Engineer: A tryptophan stands out in a helical patch on the target, an antibiotic biosynthesis monooxygenase from Ktedonobacterales. The binder is an antibody Fv.

Target sequence: MIIVVFKHRPRAGVNLQEYDQFIKDLYLLGKQIPGFLSVSEYSAENGDRVAIEHFATMQALEQWRAFPEHIRMIQLGWERFYGSYTAQVCTTVSSVSWSVDSPVVKEEKG

Starting design: VH: QVQLQESGPGLVAPSQSLSITCTVSGFSLTEYDVNWVRQPPGKGLEWLGMITPSGTTYYNSALKSRLSISKDNSKSQVFLKMNSLHTDDTARYYCAREDWYKLDYWGQGTTVTVSS VL: DIVLTQSPASLSASVGETVTITCRASGNIAFVLAWYQQKQGKSPQLLVYYIKKLADGVPSRFSGSGSGTQYSLKINSLQPDDFGSYYCQHLFDRPYTFGGGTKLEIK

How do they meet?

Analyst: Every structure and binding effect here is computed, not measured. Numbering is sequential along each chain; H: and L: mark the antibody's heavy and light chains, and target residues have no prefix.

That tryptophan, W78, lies against L:Y50 and L:F31, which also covers I71, I74 and Q75. L:F92 rests on P68, I71 and R72. H:W100 lies along R65, while H:Y101 hydrogen-bonds to the R65 backbone and touches I71. H:T52 and H:S54 hydrogen-bond to E62, and H:T56 to Q59.

Engineer: What happens in the first trial, H:T52S + L:F31W + L:F92Y?

Analyst: It ranks far lower than the start, which remains the running best. No reliable pose emerges. Serine keeps a hydroxyl for E62 but loses a methyl, and both phenylalanines on the nonpolar patch around I71 grow. Crowding is plausible, but no single mutation can be blamed.

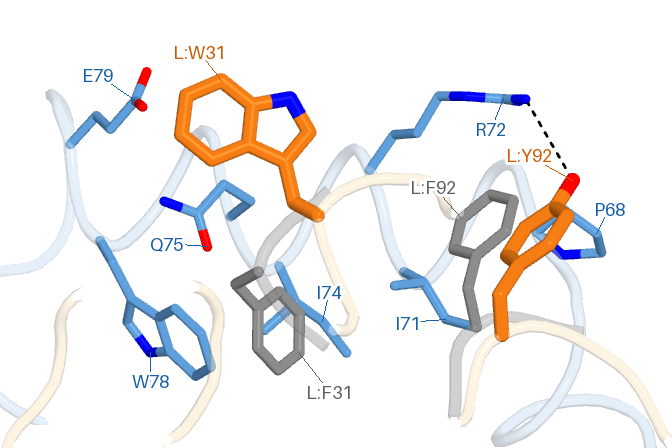
L:F31W and L:F92Y near I71 and W78, with old side chains gray, new ones orange and target residues blue. Here and below, any dashes link polar atoms that lie close in one sampled model; a bond that most other predictions lack is treated as absent in the text.

Engineer: And H:T52D + H:P53Y + H:S54Y, all in CDR-H2?

Analyst: The predicted effect is strongly negative, and the placement becomes uncertain. Aspartate would put a negative charge beside E62, while large rings replace the serine bonded to E62 and the proline against M58. Repulsion and bulk may both contribute.

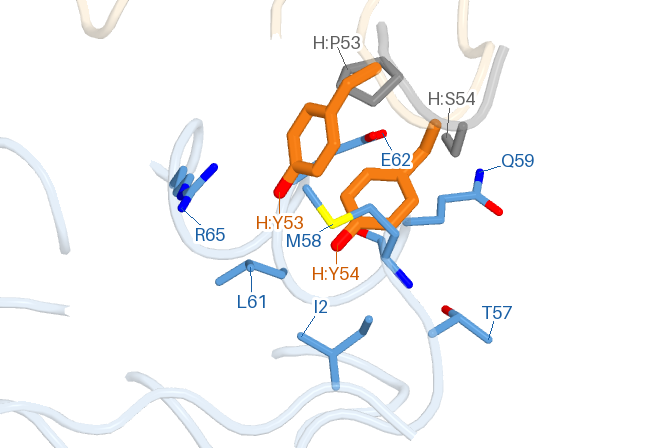
H:S54Y and H:P53Y near M58, Q59 and E62, overlaid on the earlier pose.

Engineer: What about H:K102Y + L:D93E, in the CDR3 loops?

Analyst: This ranks higher and becomes the running best. H:102 makes no steady target contact as either residue, and L:E93 only grazes P68, where aspartate rested against it. The contacts do not explain the gain.

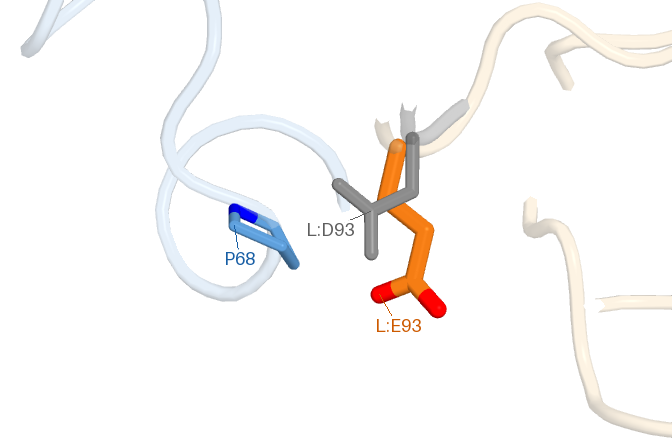
L:D93E beside P68.

Engineer: How does H:T56V + L:L91F + L:F92L fare?

Analyst: It is expected to enhance affinity, so all three mutations carry forward. In CDR-H2, valine trades a hydrogen bond to Q59 for nonpolar contact. In CDR-L3, L:F91 newly brushes I71, and L:L92 covers the same residues as phenylalanine.

CDR-L1 also engages further: the L:N28 backbone hydrogen-bonds to R72, L:A30 meets R72 and L:V32 meets I71. The light chain may sit more snugly, though the credit cannot be divided.

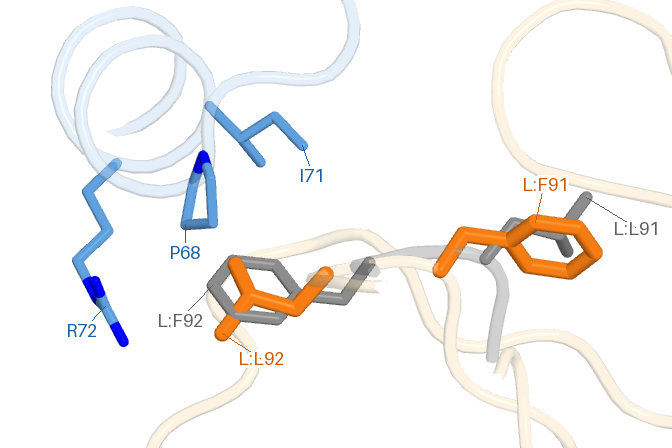
L:F92L and L:L91F beside P68, I71 and R72.

Engineer: Next is L:A30D + L:V32W, in CDR-L1.

Analyst: That is expected to be a much weaker binder, with no dependable pose. Aspartate might seem a partner for R72, but it arrives with a tryptophan where a small valine meets I71. There may be too little room for either.

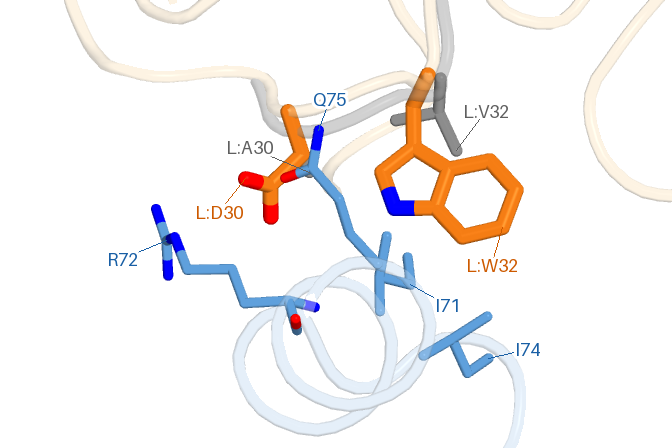
L:A30D and L:V32W near I71, R72 and Q75, overlaid on the earlier pose.

Engineer: What does H:D99N + H:Y102P + L:L92Y do?

Analyst: It ranks far below the running best. L:Y92 retains leucine's contacts and hydrogen-bonds to R72, and H:P53 gains contact with M58 and E62, but the L:N28 bond to R72 disappears. Neither CDR-H3 position steadily touches the target, though proline could distort that loop. New contacts need not mean a better design.

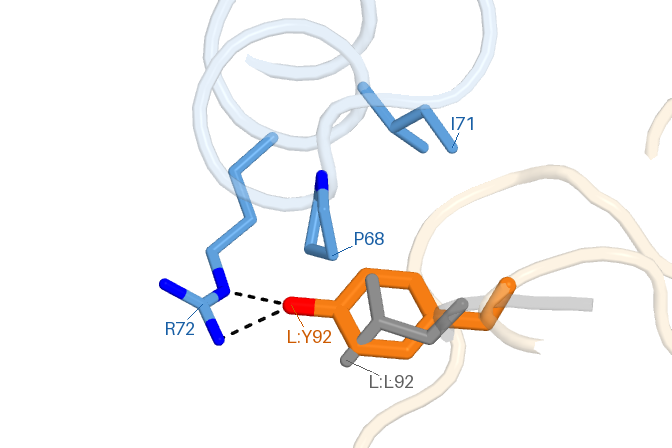
L:L92Y beside P68, I71 and R72.

Engineer: And the trial with H:T52R + H:Y101G + L:F31Y + L:Y96F?

Analyst: A large drop in affinity is predicted, and the complex cannot be placed reliably. Glycine removes the side chain linking the R65 backbone and I71, and arginine is much longer than the threonine at E62. Either could matter, as could adding a hydroxyl at L:31 or removing one at L:96, which skims A66.

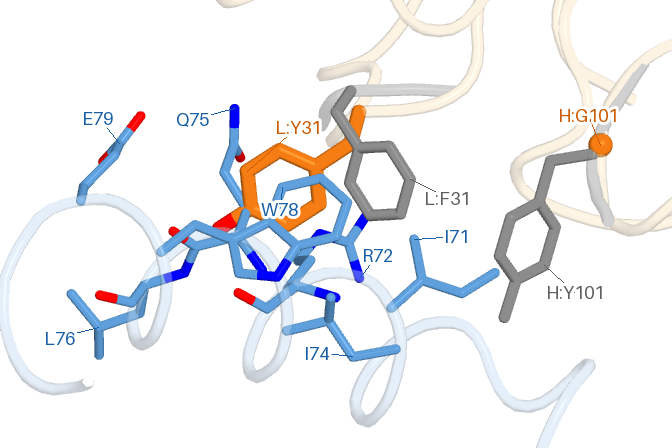
L:F31Y and H:Y101G with the target stretch from I71 to E79, overlaid on the earlier pose.

Engineer: How about L:A30G + L:L92Y?

Analyst: The predicted effect is heavily negative. Glycine gives up alanine's contact with R72 and only brushes Q75. Tyrosine again bonds to R72 while L:N28 loses its bond, so the hydroxyl may compete for that arginine. Glycine could also loosen CDR-L1.

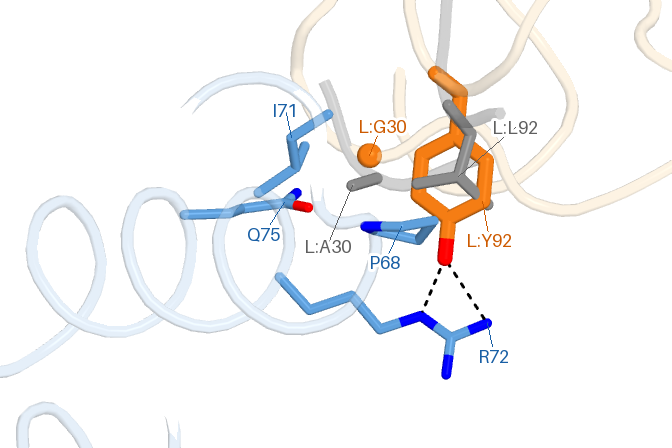
L:L92Y and L:A30G near P68, I71, R72 and Q75.

Engineer: Where does H:Y58R + L:F31Y + L:L92M land?

Analyst: It ranks lower, so the running best stands. L:Y31 and L:M92 reach the same residues as their predecessors, and H:58 in CDR-H2 has no steady contact either way. The L:N28 bond to R72 goes again, this time without tyrosine at L:92, so hydroxyl competition cannot be the whole explanation.

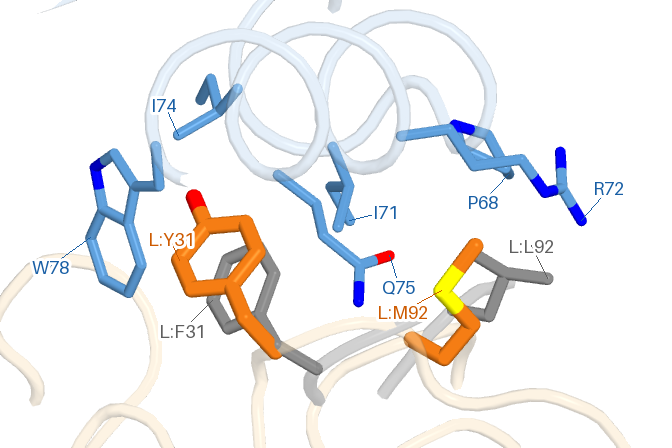
L:F31Y and L:L92M along the target from P68 to W78.

Engineer: What follows from L:A30N + L:Y50H?

Analyst: Affinity is expected to fall sharply, and the pose is unresolved. Asparagine adds polar bulk beside R72, and histidine in CDR-L2 offers W78 a smaller, more polar ring than tyrosine does. Both could loosen this end of the interface.

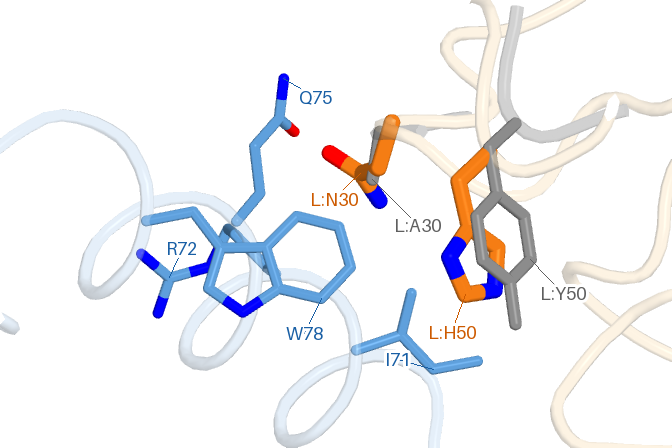
L:A30N and L:Y50H near R72, Q75 and W78.

Engineer: And L:F31E + L:V32Y?

Analyst: A far weaker binder is predicted, without a trustworthy pose. Glutamate would put a charge against I71, I74 and W78, where shedding its water is probably costly. Tyrosine, like tryptophan earlier, may overfill the valine's space beside I71.

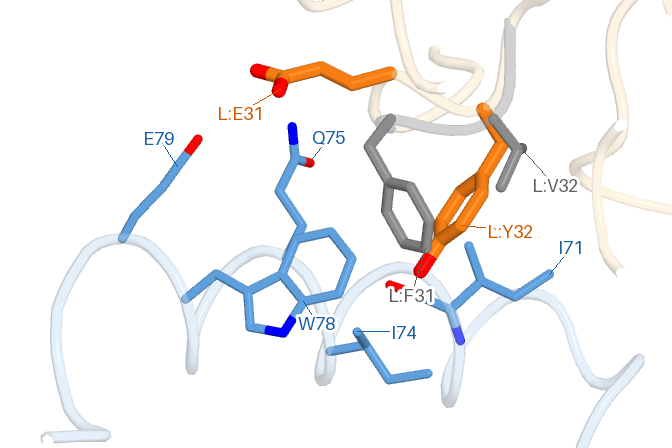
L:V32Y and L:F31E near I71, I74 and W78, overlaid on the earlier pose.

Engineer: What of H:V56T + H:Y102P + L:V32I + L:R94Y?

Analyst: That ranks much lower, with no settled placement. The threonine near Q59 and the CDR-H3 proline each appear in earlier designs that hold a pose. This may point to the larger isoleucine against I71, or the ring replacing an arginine that skims A66, but the cause stays open.

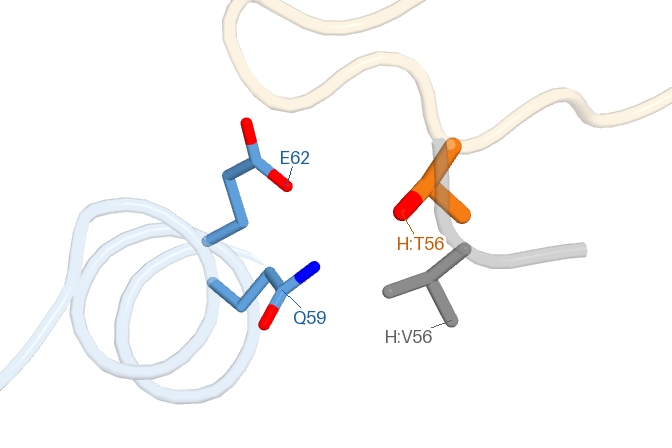
H:V56T near Q59 and E62.

Engineer: How does H:Y101F + L:F31D + L:L92R + L:R94A compare?

Analyst: It is expected to reduce affinity greatly, and the binding geometry is uncertain. Phenylalanine lacks the hydroxyl for the R65 backbone, aspartate brings charge to the nonpolar patch, and L:R92 would face the like-charged R72. Alanine also shortens the side chain near A66. Several penalties may add up.

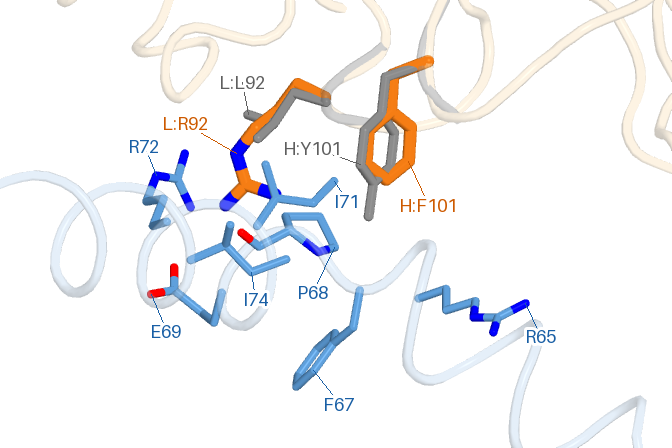
L:L92R and H:Y101F near R65, P68, I71 and R72, overlaid on the earlier pose.

Engineer: What about H:E98Q + H:W100Y + L:I29V + L:L92F?

Analyst: The predicted effect is positive, making this the running best. H:Y100 keeps an aromatic face against R65, a natural partner for arginine, and the restored L:F92 covers P68, I71 and R72 as leucine does. H:98 and L:29 make no steady target contact before or after, and L:A30 loses touch with R72. Nothing in these contacts clearly accounts for the gain.

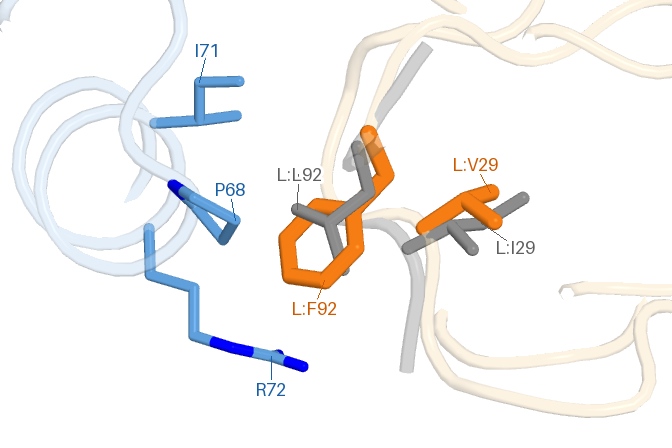
L:L92F and L:I29V with P68, I71 and R72.

Engineer: And H:Y101I + L:F92Y?

Analyst: It ranks far lower and yields no reliable pose. Isoleucine could still touch I71, but its side chain cannot hydrogen-bond to the R65 backbone. L:92 also gains a hydroxyl near R72, and the two effects cannot be separated.

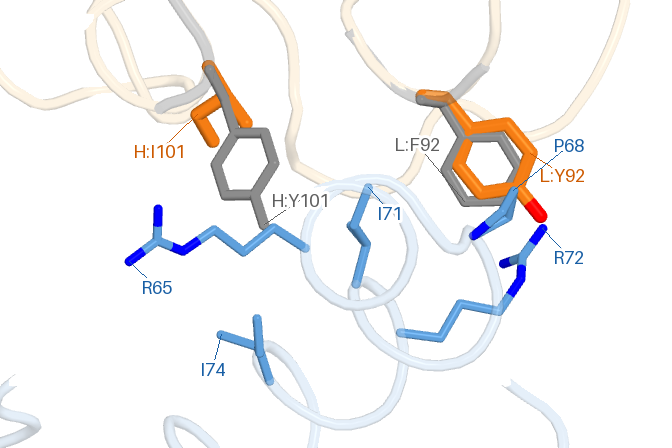
L:F92Y and H:Y101I near R65, P68, I71 and R72, overlaid on the earlier pose.

Engineer: Which design is best overall?

Analyst: The one carrying H:T56V + H:E98Q + H:W100Y + H:K102Y + L:I29V + L:L91F + L:D93E, with L:92 back at phenylalanine. It ranks far above the start, and its predicted interface is confident.

Final design: VH: QVQLQESGPGLVAPSQSLSITCTVSGFSLTEYDVNWVRQPPGKGLEWLGMITPSGVTYYNSALKSRLSISKDNSKSQVFLKMNSLHTDDTARYYCARQDYYYLDYWGQGTTVTVSS VL: DIVLTQSPASLSASVGETVTITCRASGNVAFVLAWYQQKQGKSPQLLVYYIKKLADGVPSRFSGSGSGTQYSLKINSLQPDDFGSYYCQHFFERPYTFGGGTKLEIK

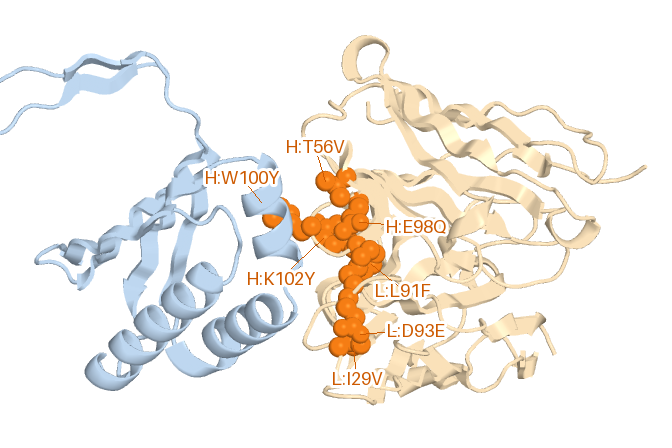
The whole final complex, target pale blue and binder pale orange, with side chains that differ from the start as orange spheres.

Engineer: So what does this target want from a binder?

Analyst: The predictions favor nonpolar and aromatic cover from P68 to W78: phenylalanine at L:31, compact valine at L:32 against I71, tyrosine at L:50 against W78, and phenylalanine or leucine at L:92. L:N28 lies against R72, with alanine retained nearby at L:30.

On the heavy chain, they favor an aromatic ring at H:100 along R65 and tyrosine at H:101 for the R65 backbone. The small hydroxyl side chains of H:T52 and H:S54 suit E62, while valine at H:56 suits Q59.

They disfavor charge at L:31, large rings at L:32, bulk or acid facing E62, proline at H:102, replacing H:Y101, and tyrosine at L:92, even when it bonds to R72. Because every trial combines mutations, these are patterns across designs, with no single substitution tested alone.